Biochemist: A phenylalanine sits beside an aspartate in a loop of our target, a bacterial hypoxanthine-guanine phosphoribosyltransferase, and a 64-residue minibinder is modelled against that patch.

The target sequence is: MKIEDAVKNSKILYSYNEINNGISNIADACNEHFKKIKNNVTLLPVMKGALPFAGHLIPKLLFNTDIEYIHVTRYHQNLGTKNCNWIYKPDISAIKNKDILVLDDILDEGVTLLNIKDKLKSMGARSIVTAVLFDKTINQKKSTLADFVGLEVPDKYVYGFGLDFKGGGRNLPNLYSHDEQ

The starting binder is: MTLAEQMEKLQKRAARKERQIKEQEREMRRNGATEEAEDELRKLEINLAQAQVEMRKVAKAMAQ

Co-folded model of the target and the binder:
Amino acid sequence: MKIEDAVKNSKILYSYNEINNGISNIADACNEHFKKIKNNVTLLPVMKGALPFAGHLIPKLLFNTDIEYIHVTRYHQNLGTKNCNWIYKPDISAIKNKDILVLDDILDEGVTLLNIKDKLKSMGARSIVTAVLFDKTINQKKSTLADFVGLEVPDKYVYGFGLDFKGGGRNLPNLYSHDEQ
Amino acid sequence: MTLAEQMEKLQKRAARKERQIKEQEREMRRNGATEEAEDELRKLEINLAQAQVEMRKVAKAMAQ
């Protein structure tokens, strides 16, 4: 299905302006949390979906930062495990004894975010704070929660603003929910 | 979305977080307060406080 056809069968869940308001609220929470931290906070956007979120958030942060990134995917073919495929992570020197702010696009079941937190702990992070732009409302207990959340989304297939629909649509400014037919 | 619609969504979010906090507190009383359980409660409390800050911002905008 082409992205134009998907958009025709979708509704706008959040406009670009509403998403920006959510990002500003996350920035306020992050700025308050890190207000008295003197050392650089290491930022870890979770690629690729968090790229638009990070690009809008980072210039709103009022504390000193080092910018890194991570890129992980979840292996569904490894049934019965909570494993992730780590395509990229920084060297341990960028993580060890650092205060970390993880930036993720969406918190669904929390499996990926939990794996990220566990990996960063094993690399010796001093502290790990997590911010997610979209928090999906699901009917089960999540594997982990985020410290800061921007906007709630229903338990539906959502795309846009970093989230893809079958490989497309990450560049769309709005968040859409897809109505399956 | 109108300011009134934003307030309604925030009120529902806050109410949901309040219920989750009560459920987590009950679970911790029955099953013990592990470090993970305390961390989850802390995050739920932060999420509620964040929603309440956002509600105050929307309320201020509605008064203008």

How do they meet?

Structural biologist: All structures and binding effects here are computed predictions, with no experimental measurement behind them. The binder's second helix runs along the target's loop from Lys141 to Val149, which includes that Phe148 and Asp147, and reaches Asn25 and Asp28 on a target helix. The binder's first helix contacts the target's Glu152. Each mutant is compared with the baseline, the best binder so far.

Biochemist: What does Arg13→Pro/Lys17→Tyr do in the first helix?

Structural biologist: It is predicted to weaken binding greatly, and the starting design stays. The binder's Arg13 rests against the target's Glu152 and its Lys17 grazes the target's Asp135, whereas the mutant has no reliable placement. Proline lacks the backbone NH a helix needs and may distort it, but the two replacements cannot be judged separately.

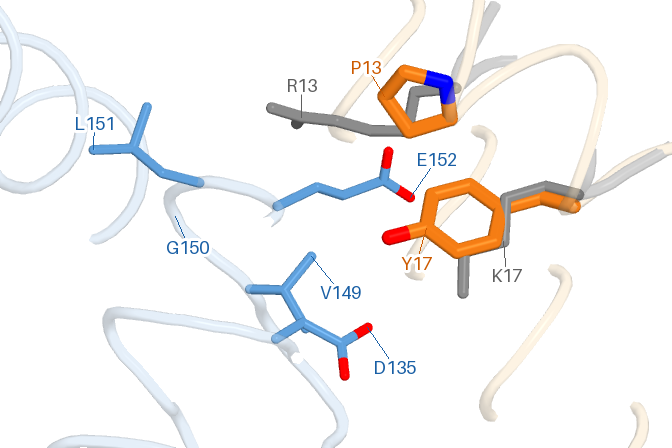
Arg13→Pro/Lys17→Tyr laid onto the earlier pose near the target's Asp135 and Glu152, with old side chains gray, new ones orange and target residues blue. Throughout, dashed lines are the polar contacts of just the one model drawn; some don't hold up in repeat predictions, and the text doesn't count them.

Biochemist: And Lys17→Asn alone?

Structural biologist: That also scores far below the baseline, with no dependable docking. The lysine's faint contact with the target's Asp135 hardly explains so much. Both mutants remove a positive charge near an acidic patch, which may matter.

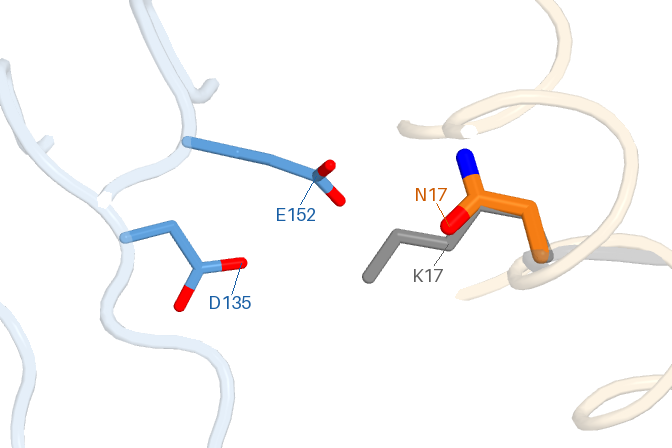
Lys17→Asn laid onto the earlier pose, with the target's Asp135 and Glu152.

Biochemist: In the second helix, what about Gln50→Asp?

Structural biologist: Predicted affinity is much lower. The binder's Gln50 lies against the target's Phe148 and hydrogen-bonds to the backbone of its Val149, while the mutant's position is uncertain. Aspartate is shorter, charged and unable to donate a side-chain hydrogen bond, so it probably cannot do the amide's job.

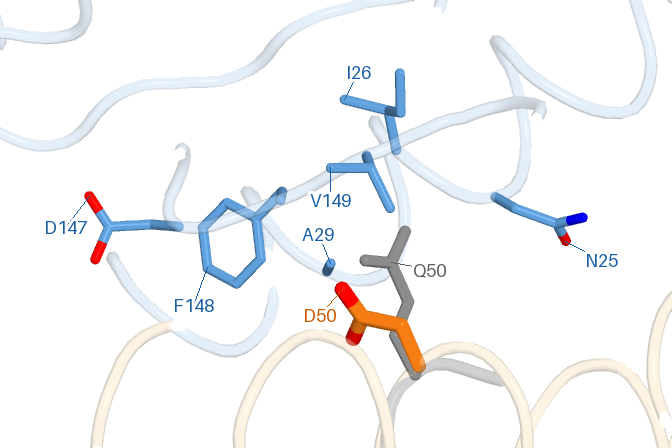
Gln50→Asp laid onto the earlier pose, with the target's Asn25, Phe148 and Val149.

Biochemist: How does Ile46→Leu fare?

Structural biologist: It is predicted to strengthen binding greatly and becomes the baseline. Isoleucine contacts the target's Phe148, whereas leucine settles against its Asp147, and the binder's Gln50 gains packing on the target's Ala29. Leucine branches farther from the backbone and suits helices better, which may let this helix seat more snugly.

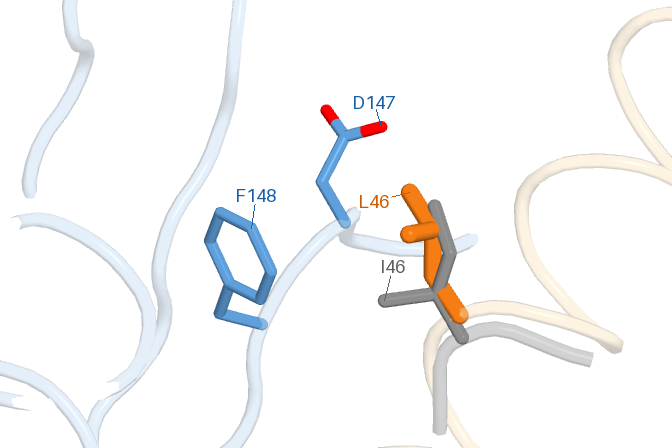
Ile46→Leu with the target's Asp147 and Phe148.

Biochemist: And Leu46→Met?

Structural biologist: Methionine is inferior by the score, so leucine stays. The contact moves from the target's Asp147 back to its Phe148, the partner isoleucine has. All three side chains are hydrophobic, so I infer that shape decides the matter here.

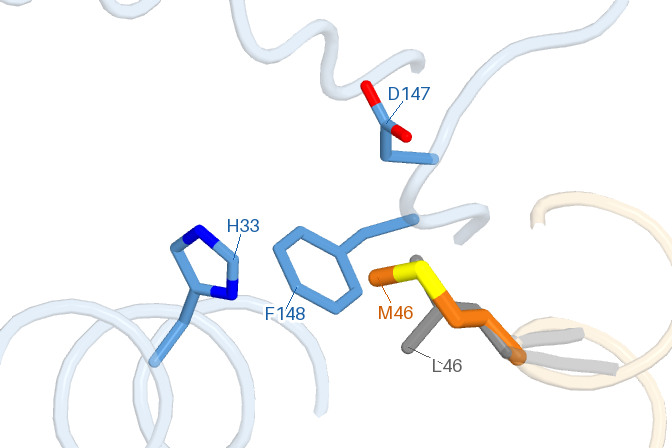
Leu46→Met with the target's His33, Asp147 and Phe148.

Biochemist: What happens next door with Asn47→Gln?

Structural biologist: On this baseline it is predicted to be deleterious, and is dropped. Asparagine hydrogen-bonds to the target backbone at Ala146 and Asp147, but the longer glutamine keeps only Ala146. The binder's Lys43 gains a salt bridge to the target's Asp147, while its Glu27 loses one to the target's Lys141. The extra methylene may put the amide out of register with the loop.

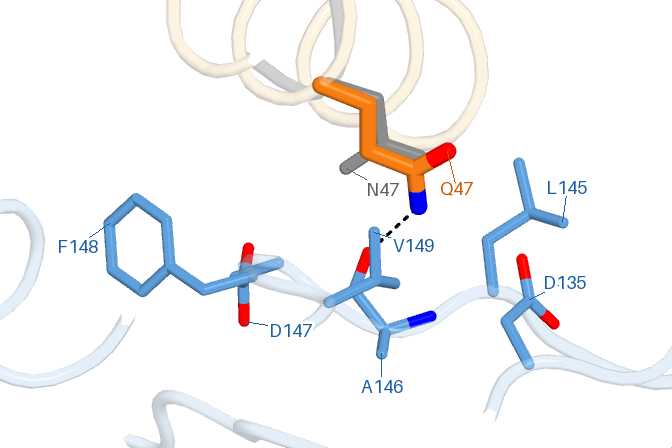
Asn47→Gln with the target's Leu145, Ala146 and Asp147.

Biochemist: What about Glu25→Arg/Glu54→Arg?

Structural biologist: The pair scores above the baseline and is carried forward. The binder's position 25 makes no lasting target contact either way. At 54, arginine keeps glutamate's packing on the target's Asn25 and adds hydrogen bonds to the backbone of its Val149 and Gly150, as suits a long hydrogen-bond donor. The binder's Arg13 also pairs with the target's Asp135, and its Gln50 trades packing on the target's Ala29 for a bond to the Asp147 backbone. The contacts point toward Arg54, but this mutant cannot separate it from Arg25 or the overall change in charge.

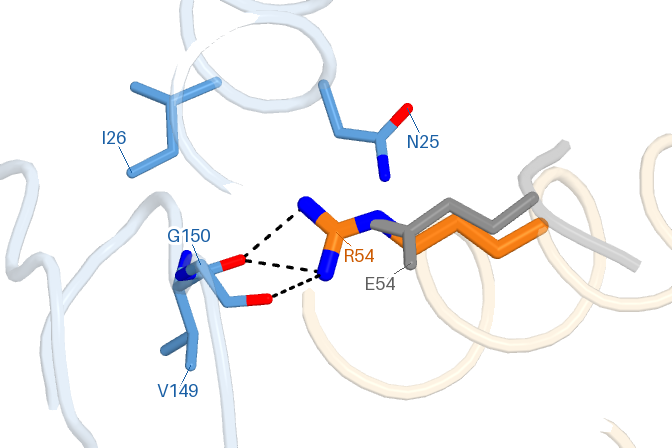
Glu54→Arg with the target's Asn25, Val149 and Gly150.

Biochemist: And Asn47→Phe/Lys57→Ser?

Structural biologist: Predicted affinity is far lower, and the baseline stands. The binder's Asn47 bonds to the target backbone at Ala146 and Asp147, and its Lys57 forms a salt bridge with the target's Asp28. Phenylalanine cannot make those hydrogen bonds, serine has no charge, and no convincing complex emerges. Either loss could be responsible.

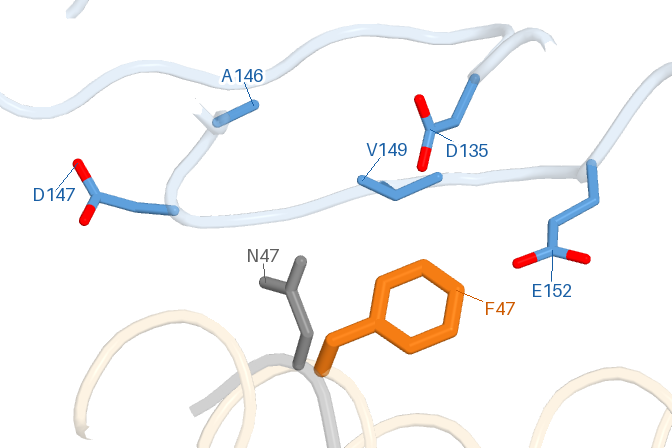
Asn47→Phe with the target's Ala146, Asp147 and Val149.

Biochemist: How does Arg16→Met/Gln50→Phe compare?

Structural biologist: It scores far below the baseline and is discarded. The binder's Arg16 touches the target's Thr137 and pairs with its Glu152, while Gln50 bonds to the target backbone at Asp147 and Val149. Nonpolar side chains can supply neither the charge nor the hydrogen bonds, and the mutant finds no trustworthy pose. Again, the blame cannot be divided.

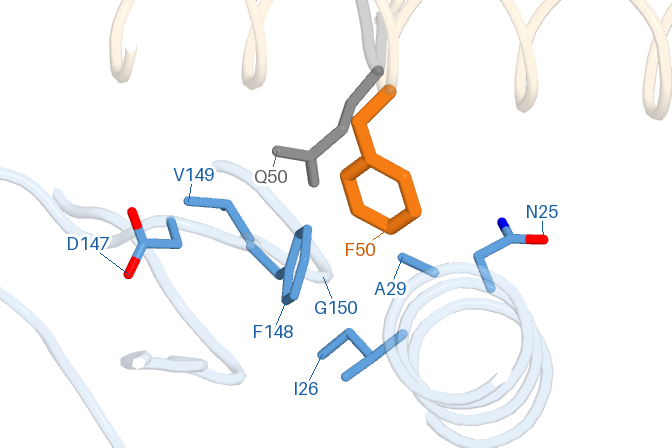
Gln50→Phe with the target's Asp147, Phe148 and Val149.

Biochemist: What does Gln50→Ile do alone?

Structural biologist: It is predicted to be strongly deleterious, so glutamine stays. Isoleucine still lies against the target's Phe148, but the bonds to the target backbone vanish, and a new salt bridge from the binder's Lys43 to the target's Asp147 does not compensate. Taken with the aspartate and phenylalanine mutants, this suggests that position 50 needs a hydrogen-bonding amide as well as packing.

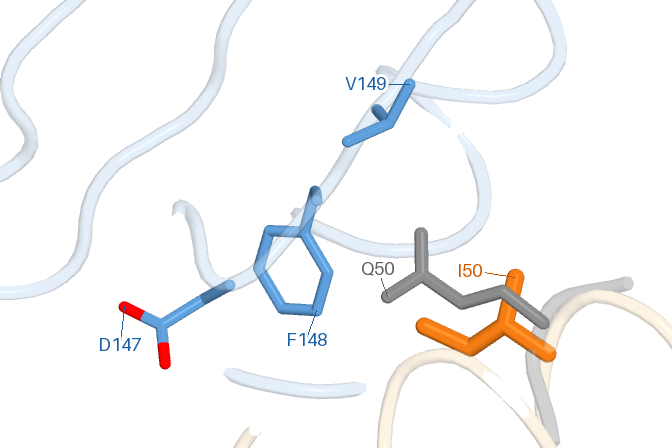
Gln50→Ile with the target's Asp147, Phe148 and Val149.

Biochemist: And Arg54→His?

Structural biologist: That is predicted to weaken binding, and arginine is retained. Histidine keeps the contact with the target's Asn25 but, like the original glutamate, makes no bonds to its Val149 and Gly150, probably because it is too short. The binder's Gln50 also loses its bond to the target's Asp147, and its Met1 leaves the target's Glu18. This supports a contribution from Arg54 itself.

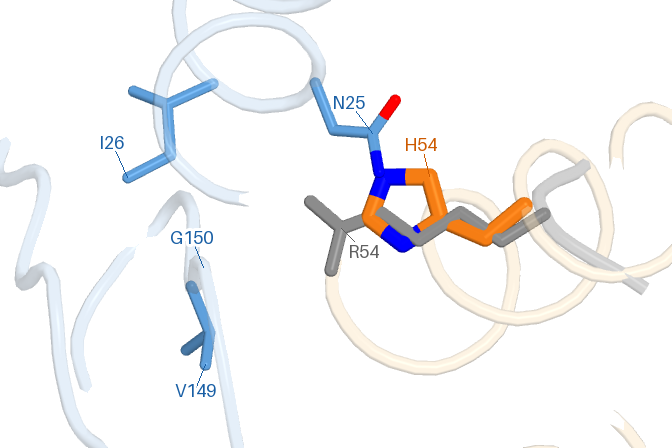
Arg54→His with the target's Asn25, Val149 and Gly150.

Biochemist: What about Glu40→Gln?

Structural biologist: It is predicted to be neutral, and the baseline keeps glutamate. The salt bridge to the target's Lys141 gives way to glancing contacts with its Lys141, Ser143 and Leu145. Meanwhile the binder's Gln24 bonds to that lysine and its Lys43 pairs with the target's Asp147, though its Arg13 lets go of the target's Asp135. These exchanges may simply cancel.

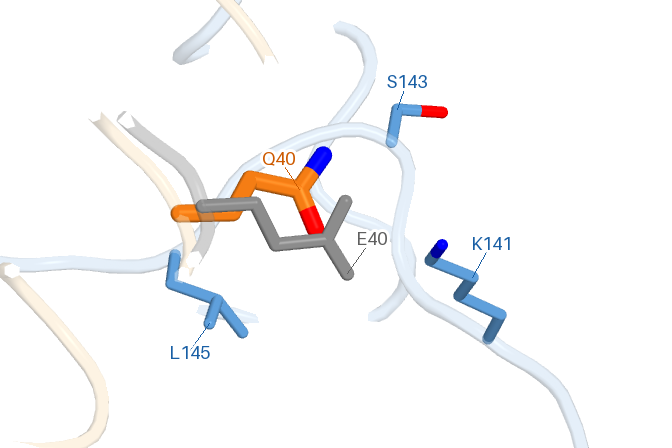
Glu40→Gln with the target's Lys141, Ser143 and Leu145.

Biochemist: How does Lys43→Ser fare?

Structural biologist: Predicted affinity is higher, and serine joins the baseline. The binder's lysine packs against the target's Leu145 and Ala146, but sits close to the like charge of its Lys117. Serine keeps the Leu145 contact and hydrogen-bonds to the target's Asp147. Relief of repulsion plus that bond plausibly explains the gain. Elsewhere, the binder's Gln50 swaps its Asp147 bond for packing on the target's Ala29, and the binder's Met1 and Glu27 lose their contacts with the target's Glu18 and Lys141, respectively.

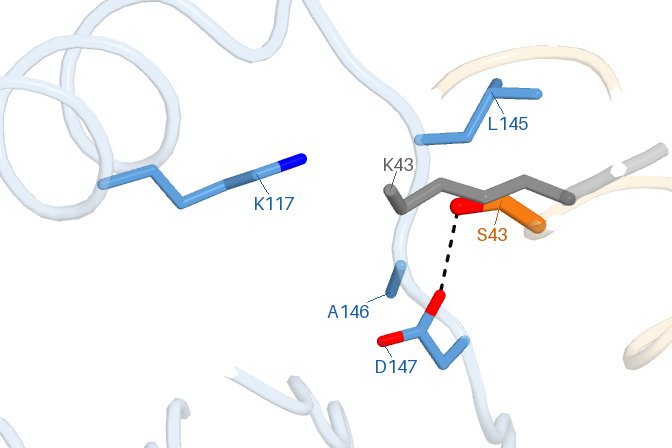
Lys43→Ser with the target's Lys117, Leu145 and Asp147.

Biochemist: And Leu44→Ile?

Structural biologist: It is far inferior by the score, so leucine remains. The binder's Leu44 rests on the target's Leu145, whereas the isoleucine mutant cannot be placed with confidence. Branching close to the backbone may disturb the helix or the fit, though that contact alone does not account for so large a drop.

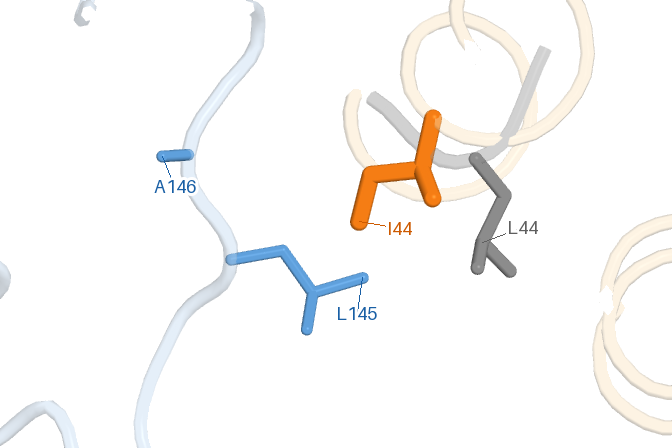
Leu44→Ile laid onto the earlier pose, with the target's Leu145 and Ala146.

Biochemist: What does Asn47→Gln do on the present baseline?

Structural biologist: Here it is predicted to be beneficial, and it is kept. Where asparagine bonds to the target backbone at Ala146 and Asp147, glutamine holds Ala146 and its own backbone bonds with that of Asp147. The binder's Gln50 now packs against and hydrogen-bonds to the target's Asn25, and its Val53 meets the target's Asp28. The binder's Met1 loses its backbone bond to the target's Glu18, and its Arg13 leaves the target's Asp135 and Val149. The same replacement scores below the earlier baseline, which lacks Arg25, Ser43 and Arg54, so these may allow a seating that accommodates the longer amide.

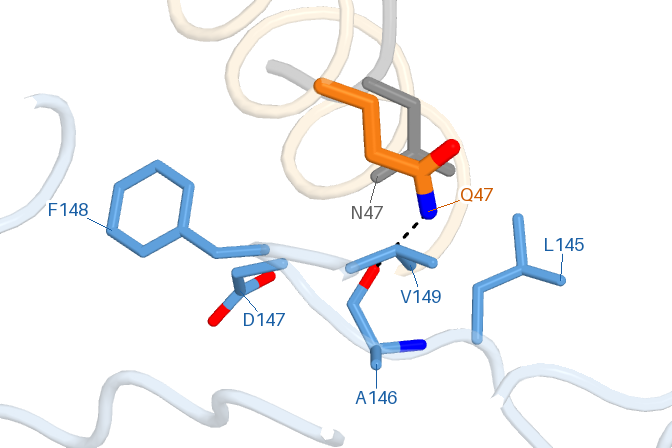
Asn47→Gln with the target's Ala146, Asp147 and Phe148.

Biochemist: Which design is best overall?

Structural biologist: The one carrying Glu25→Arg/Lys43→Ser/Ile46→Leu/Asn47→Gln/Glu54→Arg. It scores far above the start, and its interface is predicted with confidence.

Its sequence is: MTLAEQMEKLQKRAARKERQIKEQRREMRRNGATEEAEDELRSLELQLAQAQVRMRKVAKAMAQ

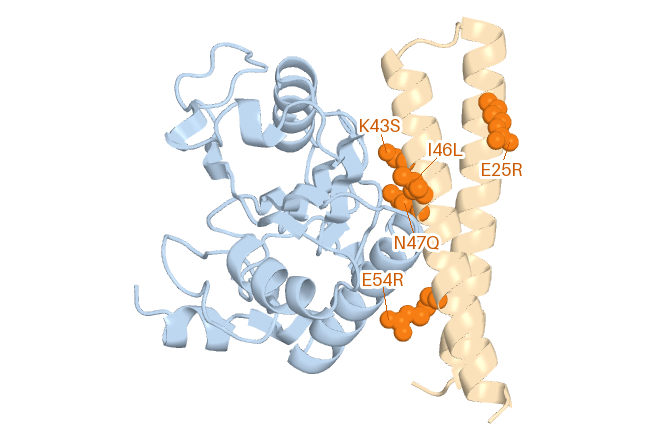
The whole final complex, with the target pale blue, the binder pale orange and side chains that differ from the start as orange spheres.

Biochemist: So what does this target want from a binder?

Structural biologist: The predictions favor a helix that hydrogen-bonds to the target's loop backbone from Ala146 to Val149. That calls for glutamine at binder position 50 and an amide at 47, whose preferred length depends on the rest of the binder. They favor leucine at 44 against the target's Leu145, leucine at 46 against its Asp147 and Phe148, and a small polar serine at 43. Arginine suits 54, where it ends up packing on the target's Asn25 and bonding to the backbone of its Asn21.

Complementary charges surround this core. The binder's Arg13 and Arg16 pair with the target's Glu152, and its Lys57 with the target's Asp28. Its Glu35, Asp39 and Glu40 meet the target's Lys121, Lys117 and Lys141, respectively. None of these bridges is shown to be essential by itself, and the charge at 40 appears dispensable.

The predictions argue against acidic or nonpolar side chains at 50, isoleucine at 44 or 46, methionine at 46, histidine at 54, giving up the binder's Lys17, and placing a positive charge beside the target's Lys117.